The target is signal peptidase I from the DPANN group: MNKIISGNINNDIKNNPKKNGWFMGHFMNDNSPFKNSDFEIKWGNHKKGIIKPILGLNKTAKTMSILISGKVLIKFTEEKEVILSKQGDYVFWGAGIYHGSEALTDAVTLTIRWPSIPNDQELFKK

The starting binder is a nanobody: QVQLQESGGGLVQPGGSLRLSCAASGDIFRYLNMGWYRQAPGHQRELVAVKTINDDTFYTESVKGRFTISRDNARKMVYLQMNSLKPEDTAVYYCNAWDDDIPPGDASEGDYWGQGTQVTVSS

Backbone model:
Amino acid sequence: MNKIISGNINNDIKNNPKKNGWFMGHFMNDNSPFKNSDFEIKWGNHKKGIIKPILGLNKTAKTMSILISGKVLIKFTEEKEVILSKQGDYVFWGAGIYHGSEALTDAVTLTIRWPSIPNDQELFKK
Amino acid sequence: QVQLQESGGGLVQPGGSLRLSCAASGDIFRYLNMGWYRQAPGHQRELVAVKTINDDTFYTESVKGRFTISRDNARKMVYLQMNSLKPEDTAVYYCNAWDDDIPPGDASEGDYWGQGTQVTVSS
Repeated sequence: MNKIISGNINNDIKNNPKKNGWFMGHFMNDNSPFKNSDFEIKWGNHKKGIIKPILGLNKTAKTMSILISGKVLIKFTEEKEVILSKQGDYVFWGAGIYHGSEALTDAVTLTIRWPSIPNDQELFKK
Repeated sequence: QVQLQESGGGLVQPGGSLRLSCAASGDIFRYLNMGWYRQAPGHQRELVAVKTINDDTFYTESVKGRFTISRDNARKMVYLQMNSLKPEDTAVYYCNAWDDDIPPGDASEGDYWGQGTQVTVSS
């Protein structure tokens, strides 16, 4: 039945805003072709000046964030930072790495985490 | 941790207005997406409105043009202005917050709910 599917991720986000850009992974409906445990993917729309402080880590999953447009600062502990400023720029980090971000312009990112594991995030406890 | 408390519900005549408030606690409030849900007796809880950390808004079709969601990060408040109220809007309204990096349906650590406030629209 669903051998070929096309669409637009921003329309999908608009129609289900609670998912907030997560469009593939374990959390998709059972009948969705995008449901899987191998990886999860987020389409991230970021307005200039939005900050996600260093609050959490993934216990098991690895992460790659890829810049689609704009400019984003990815922040890690010990004042380590990576600027994604050109389409295709990326940063990878492994399990157990606290991270945050700041949108330096309006920006779009594609973030992949693997494997896709329920309840894999742990918040930083002070 | 974030704790949410709704207020501003009550009894109102059809065509009237109410403003719901949601007071939040915790240092991470401004980094969370916010929403309002409602549940009428015998029905499932349904999404009413969303205000994301990017300041984007979404409304369920039945309230579009009548309800407005807003947030005040400095005061840690979320509001739902409800105009032109109808008997069909009668429900318990819940404030909801969730972490942008936690996928939907995952652990409650990033998915917070208030206790609810009753809105009744009747003659």

The site is rich in lysine. The binder's CDR3 loop meets target Lys18, Lys42 and Lys52, the rings of Trp22 and Phe27, and the stretch from Pro118 to Leu123. CDR2 reaches target Pro17, Asn45 and Lys47, while CDR1 lies against target Ile51, Pro53 and Leu55. All structures and binding effects here are model predictions, so experiments might show something different.

Numbering runs sequentially along each chain, without an antibody scheme, and residues below are the binder's unless marked as the target's. Each step is compared with the parent sequence, the best design up to that point.

Do p.Tyr31Phe, p.Asp56Ser, p.Phe58Tyr and p.Asp101Thr favour binding or disfavour it? They are predicted to disfavour it, so the parent sequence stays. Removing the two aspartates breaks salt bridges to target Lys47 and Lys52, although Asp55 takes over the first. Phe31 shifts from target Ile51 to Leu55, and Tyr58 loses target Lys14. Giving up negative charge beside so many lysines is a plausible cost.

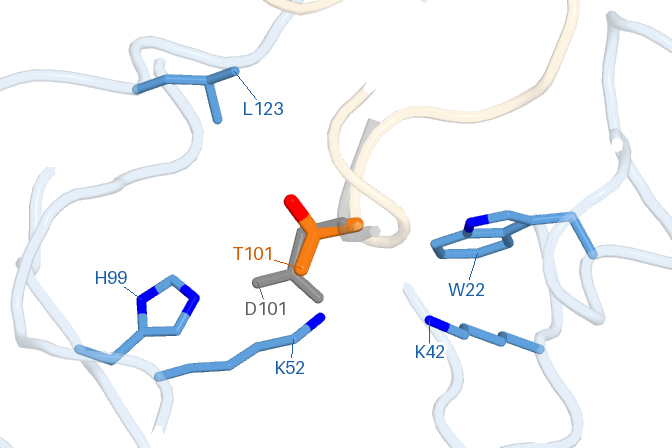
Binder p.Asp101Thr near target Trp22, Lys42 and Lys52, with the old side chain gray, the new one orange and target residues blue. These views use one predicted model apiece and draw its polar contacts as dashes; the text goes by what most predictions agree on, which may be fewer bonds.

Is the variant with p.Asn54Ile and p.Asp106Gly predicted to strengthen or weaken binding? To strengthen it, and it becomes the parent sequence. Ile54 replaces hydrogen bonds with packing against target Asn45 and Lys47, whose long carbon chain can suit a hydrophobic neighbour. Gly106 gives up target His26 and Pro118 but bonds backbone to backbone with target Asn119, Asp120 and Gln121. Either mutation could supply the gain.

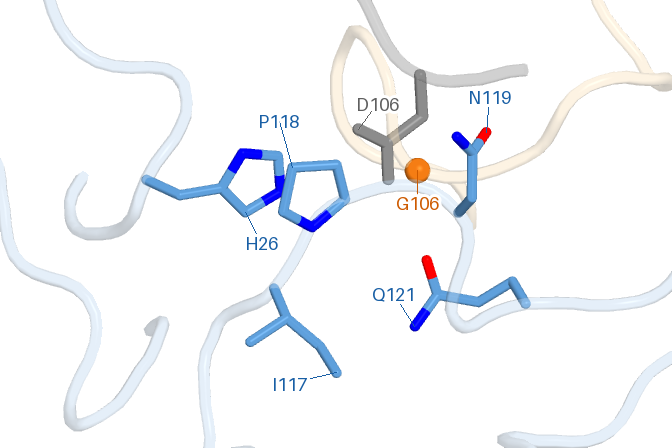
Binder p.Asp106Gly near target His26, Pro118, Asn119 and Gln121.

Do p.Ile28Phe, p.Val50Phe, p.Pro103Leu and p.Glu109Leu leave binding unchanged? No, predicted binding falls sharply, and the variant is set aside. In the parent sequence, Ile28 rests on target Leu55, Val50 on target Pro17, and Pro103 on target Trp22 and Phe27. Enlarging all three may crowd the interface, but the variant has no reliable placement in which to check this.

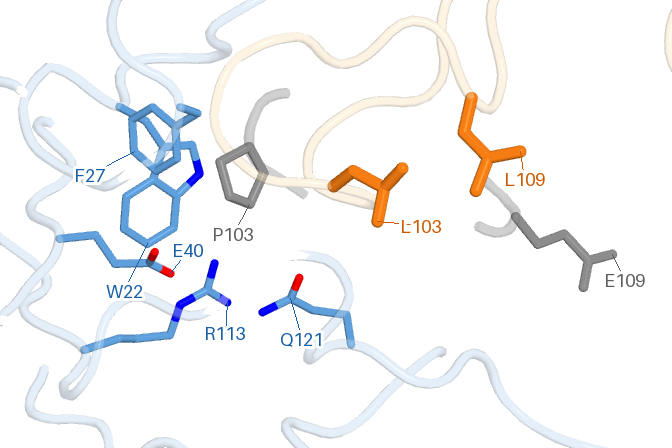
Binder p.Pro103Leu and p.Glu109Leu with target Trp22, Phe27 and Gln121.

With p.Tyr31Ile, p.Trp98Gln, p.Asp101Glu and p.Glu109Met, does binding drop? Yes, it is expected to, and none is kept. Glu101 preserves the salt bridges to target Lys42 and Lys52, Ile31 still touches target Pro53, and Met109 settles on target Leu123. Gln98, however, lacks the ring that lay against target Lys18, and Asn96 loses its hydrogen bond to that lysine. This looser hold may explain the decline.

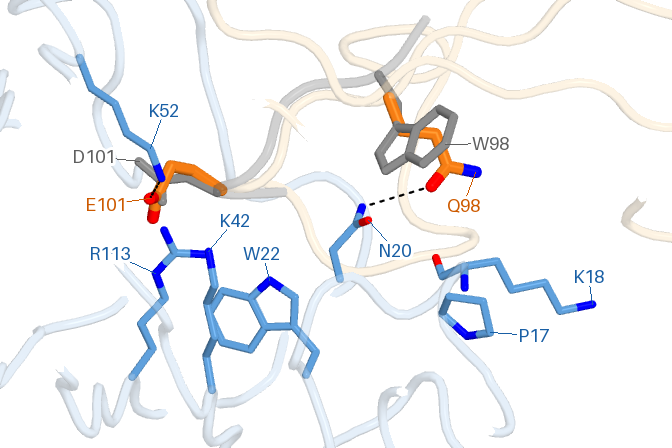
Binder p.Asp101Glu and p.Trp98Gln near target Lys18, Asn20, Lys42 and Lys52.

Do p.Phe58Trp and p.Ile102Leu favour binding or disfavour it? The prediction favours them, and both join the parent sequence. Trp58 leaves target Lys14 but offers Pro17 a broader ring, a good partner for proline. Leu102 keeps its packing on target Gln121 and Leu123 and adds a backbone hydrogen bond to target Asn20. Elsewhere, Ile53 reaches target Ile50, so the benefit may be spread over both loops.

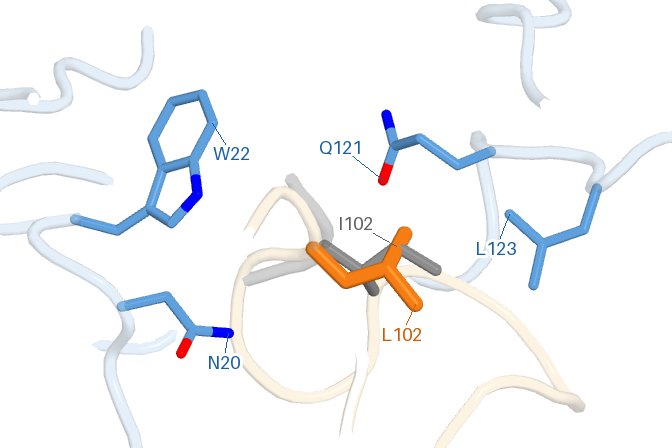
Binder p.Ile102Leu among target Asn20, Trp22, Gln121 and Leu123.

Are p.Asn96Lys and p.Glu109Phe predicted to strengthen or weaken binding? To weaken it greatly, so the parent sequence stands. Phe109 packs against target Leu123, which the glutamate only grazed. But Lys96 loses the hydrogen bond to target Lys18, and Trp98 slips off that residue too. A positive charge introduced near a target lysine is a likely liability.

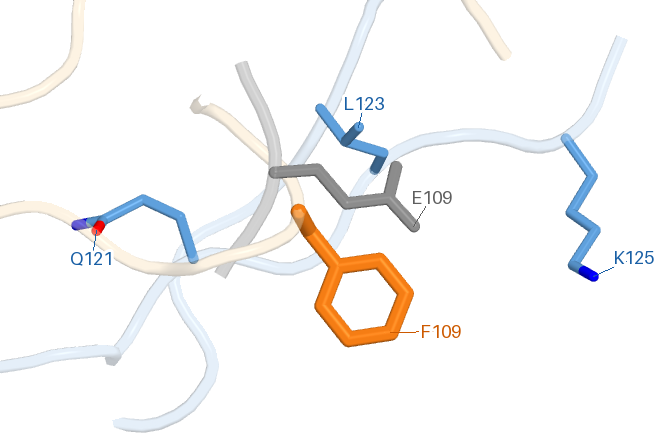
Binder p.Glu109Phe near target Gln121, Leu123 and Lys125.

Do p.Ile53Leu and p.Ile54Leu leave binding unchanged? No, computed binding goes down steeply, and both isoleucines stay. Leu53 still touches target Ile50, while Leu54 keeps target Lys47 but trades Asn45 for Ile50. Some CDR3 contacts also fade. Since leucine and isoleucine differ only in where they branch, shape seems to matter here beyond hydrophobicity.

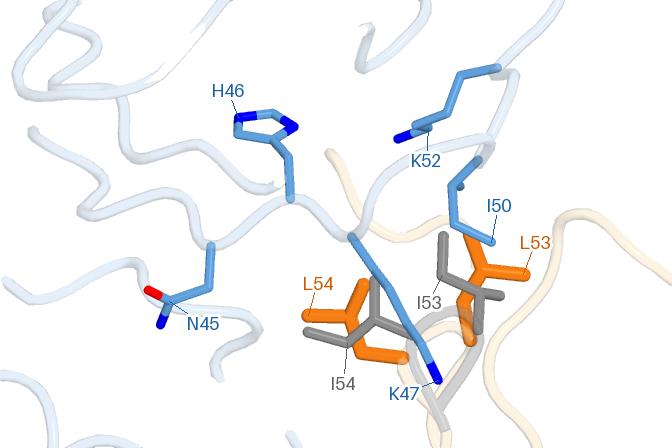
Binder p.Ile53Leu and p.Ile54Leu beside target Asn45, Lys47 and Ile50.

Consider p.Asn33Ser, p.Ile54Trp, p.Asp100Thr and p.Asp111Ile: does binding drop? Yes, heavily in the prediction, and all are discarded. Asp100 had paired with target Lys42 and Lys52, Asp111 with target Lys18, and Asn33 had bonded to target Asn20. Losing both charges while adding bulk at 54 could be too much, though the modelled complex is too uncertain to show what happens.

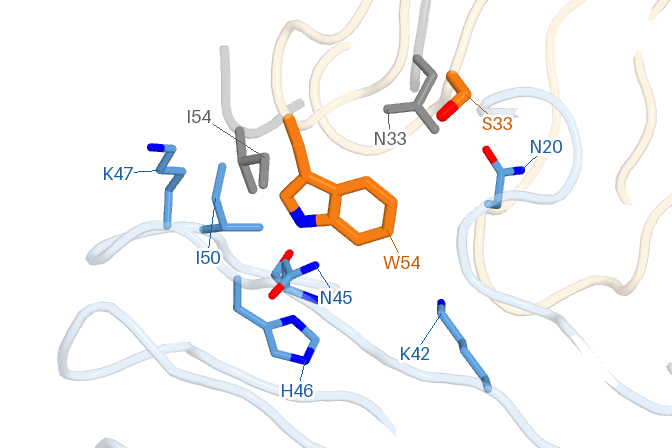
Binder p.Ile54Trp and p.Asn33Ser with target Asn20, Asn45, Lys47 and Ile50.

Do p.Asp101Glu and p.Ala107Tyr favour binding or disfavour it? They strongly disfavour predicted binding and are dropped. Glu101 loses the salt bridges to target Lys42 and Lys52, and Tyr107 lies on target Asn119 where alanine met Gln121. Glutamate kept those bridges in an earlier step, so its extra length is not a complete explanation. The bulky tyrosine may help displace the loop.

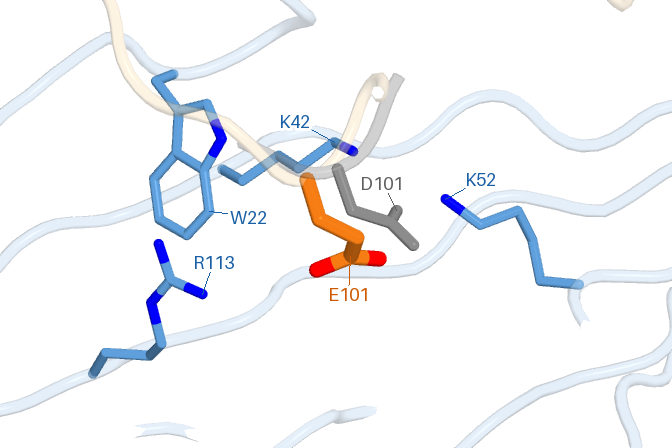
Binder p.Asp101Glu near target Trp22, Lys42, Lys52 and Arg113.

Is the variant with p.Ile54Tyr, p.Asp55Leu, p.Trp98Ile and p.Pro103Gly predicted to strengthen or weaken binding? To weaken it severely, leaving the parent sequence in place. The mutations remove an acid paired with target Lys47, the ring against target Lys18, and the proline against target Trp22 and Phe27, while enlarging position 54. No dependable binding arrangement emerges, so their shares of the loss are unknown.

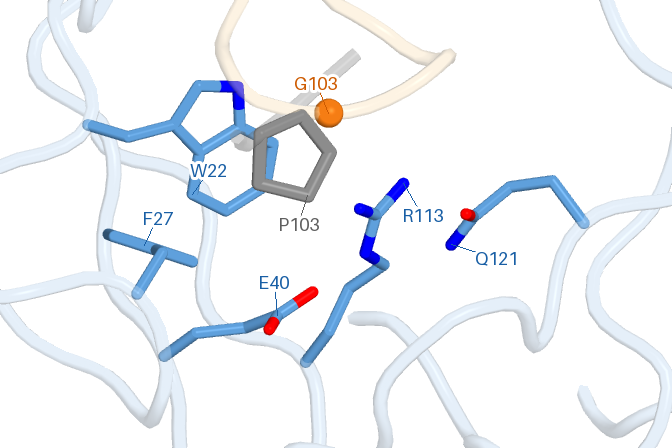
Binder p.Pro103Gly near target Trp22, Phe27 and Gln121.

Do p.Trp58Leu and p.Leu102Phe leave binding unchanged? No, modelled binding declines a great deal, and neither is retained. Leu58 still meets target Pro17 and also reaches Lys14. Phe102 keeps target Gln121 and Leu123 but loses the backbone bond to Asn20, and Ile53 leaves target Ile50. These modest shifts do not fully explain so large a fall.

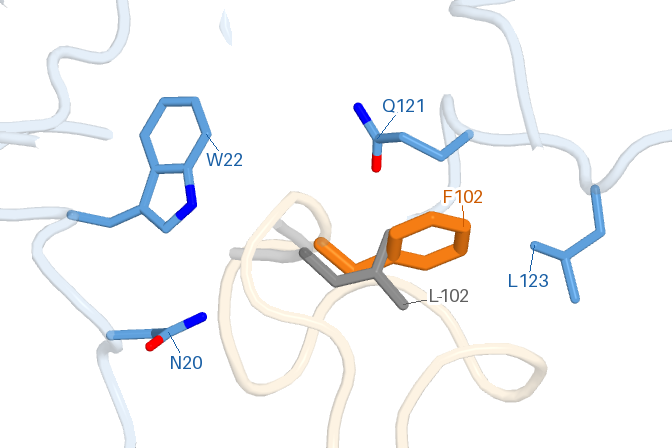
Binder p.Leu102Phe among target Asn20, Trp22, Gln121 and Leu123.

With p.Met34Val, p.Asp99Leu, p.Pro103Val and p.Gly106Asp, does binding drop? No, it is predicted to climb, and all four enter the parent sequence. Leu99 keeps the backbone bond to target Asn20 and adds hydrophobic packing on target Leu123, which Leu102 vacates. Val103 still lies against target Trp22 and Phe27, and Val34 makes no lasting target contact. The restored Asp106 bonds to the backbone of target Asn119, so glycine there is evidently not essential. The new leucine is an appealing explanation, but is never tested alone.

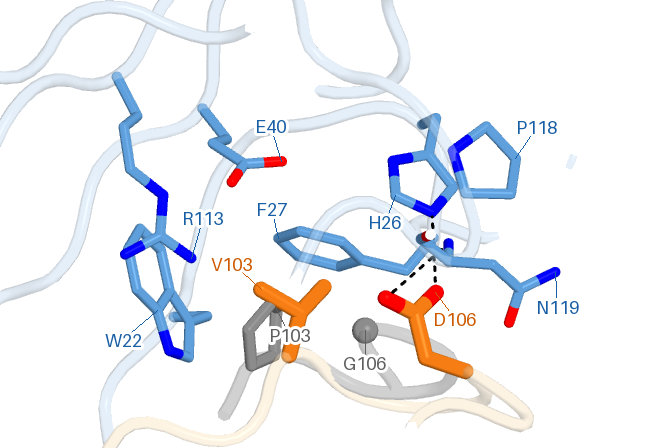
Binder p.Pro103Val and p.Gly106Asp near target Trp22, His26, Phe27 and Asn119.

Do p.Ile53Phe and p.Ile54Leu favour binding or disfavour it? They are computed to disfavour it and are not adopted. Phe53 touches target Ile50 and Lys52, just as isoleucine does. Leu54 gains a backbone bond to target Lys47 but again loses Asn45, hinting that this packing is useful.

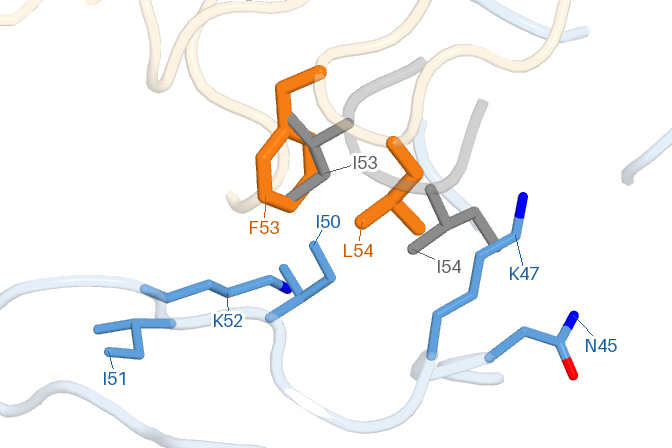
Binder p.Ile53Phe and p.Ile54Leu beside target Asn45, Lys47, Ile50 and Lys52.

Are p.Pro104Met and p.Gly110Arg predicted to strengthen or weaken binding? To weaken it, so the parent sequence is unchanged. Pro104 nestles against target Lys19, Trp22 and Phe27, whereas Met104 touches only target Lys18. Arg110 adds packing and a hydrogen bond at target Gln121, but these apparently cannot make up for leaving the aromatic patch.

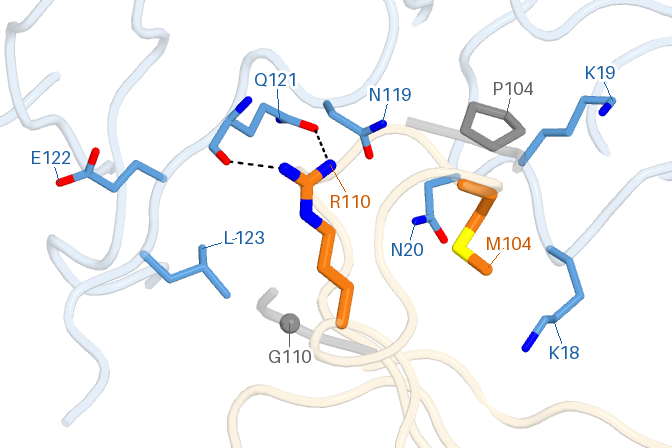
Binder p.Pro104Met and p.Gly110Arg near target Lys18, Lys19 and Gln121.

Do p.Ile53Thr and p.Ile54Val leave binding unchanged? No, expected binding goes down sharply, and the isoleucines remain. The smaller, polar Thr53 only brushes target Ile50 and loses Lys52. Val54, like leucine, bonds through its backbone to target Lys47 but misses Asn45. Both keep isoleucine's early branching, which suggests that its length and hydrophobic surface also count.

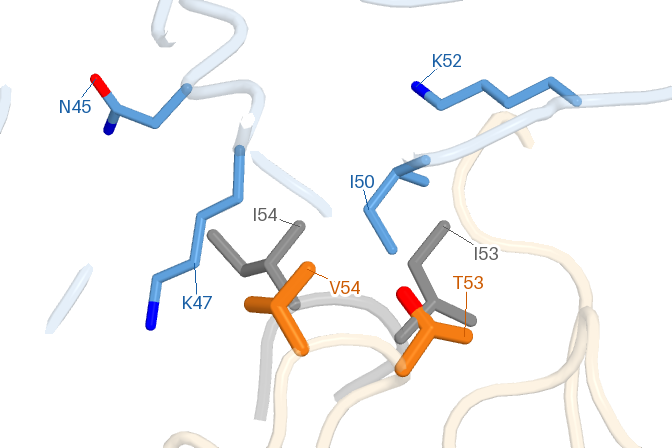
Binder p.Ile53Thr and p.Ile54Val beside target Asn45, Lys47, Ile50 and Lys52.

Take p.Ala107Ile and p.Ser108Asn: does binding drop? No, predicted binding holds about steady, and the parent sequence is kept. Ile107 preserves the backbone bond to target Asn119, which needs no particular side chain. Asn108 exchanges its own backbone bond for packing on that residue, seemingly an even trade.

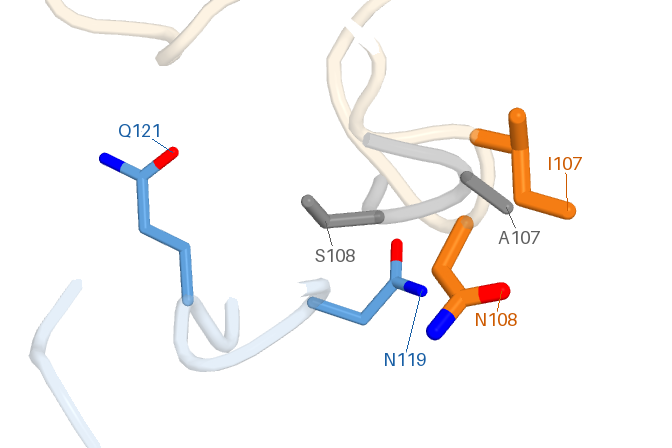
Binder p.Ala107Ile and p.Ser108Asn near target Asn119 and Gln121.

Do p.Ile28Leu, p.Asp100Gly, p.Leu102Gly and p.Ser108Val favour binding or disfavour it? The prediction disfavours them, and none carries forward. Leu28 still rests on target Leu55, and Gly102 retains its backbone bonds to target Asn20 and Trp22. Val108 loses touch with the target, and Gly100 forfeits the salt bridges to target Lys42 and Lys52. That lost charge is a likely cause, perhaps compounded by a more flexible loop.

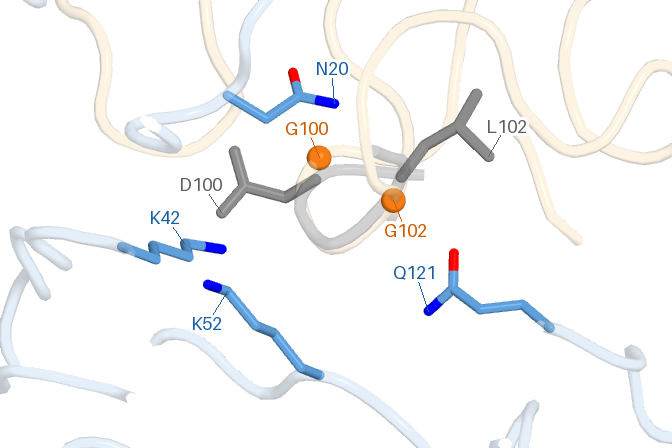
Binder p.Asp100Gly and p.Leu102Gly near target Asn20, Lys42 and Lys52.

Is the variant with p.Ile28Leu, p.Ile54Lys, p.Pro104Leu and p.Asp111Glu predicted to strengthen or weaken binding? To weaken it drastically, so it is set aside. It cannot be placed on the target with confidence, leaving only the old contacts as a guide. Lys54 would bring positive charge to target Lys47, Leu104 replaces the proline against target Trp22 and Phe27, and Glu111 lengthens the acid paired with target Lys18. Any of these could contribute.

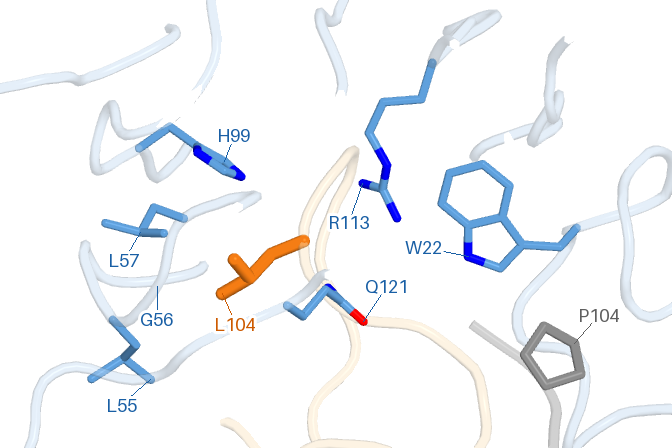
Binder p.Pro104Leu, overlaid on the parent sequence's pose, with target Trp22, Leu55 and Arg113.

The best design overall carries p.Met34Val, p.Asn54Ile, p.Phe58Trp, p.Asp99Leu, p.Ile102Leu and p.Pro103Val. Its interface is confidently modelled, and it is predicted to bind far better than the starting nanobody.

Its sequence is: QVQLQESGGGLVQPGGSLRLSCAASGDIFRYLNVGWYRQAPGHQRELVAVKTIIDDTWYTESVKGRFTISRDNARKMVYLQMNSLKPEDTAVYYCNAWLDDLVPGDASEGDYWGQGTQVTVSS

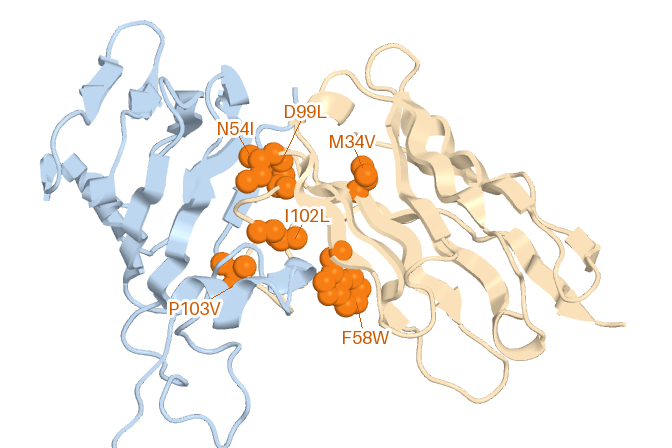
The whole final complex, with the target pale blue, the binder pale orange and side chains that differ from the start as orange spheres.

For this target, the predictions favour acids facing the lysines, with closely fitted hydrophobic residues around them. Asp100 and Asp101 pair with target Lys42 and Lys52, while Asn96, Trp98 and Asp111 hold target Lys18. Compact Val103 and Pro104 suit target Trp22 and Phe27, Leu99 covers target Leu123, and Leu102 anchors through its backbone to target Asn20 and Trp22. In CDR2, the favoured side chains are isoleucines at 53 and 54, against target Asn45, Lys47, Ile50 and Lys52, and a broad aromatic ring at 58 on target Pro17. Positions 106 to 108, beside target Asn119, appear more forgiving, although the variant with tyrosine at 107 fares badly.

The predictions argue against removing the paired acids, placing lysine near the target's lysines, replacing Trp98 or Pro104, and altering the isoleucine pair even conservatively. Because every step combines mutations, these preferences are inferences about individual positions that experiments would need to test.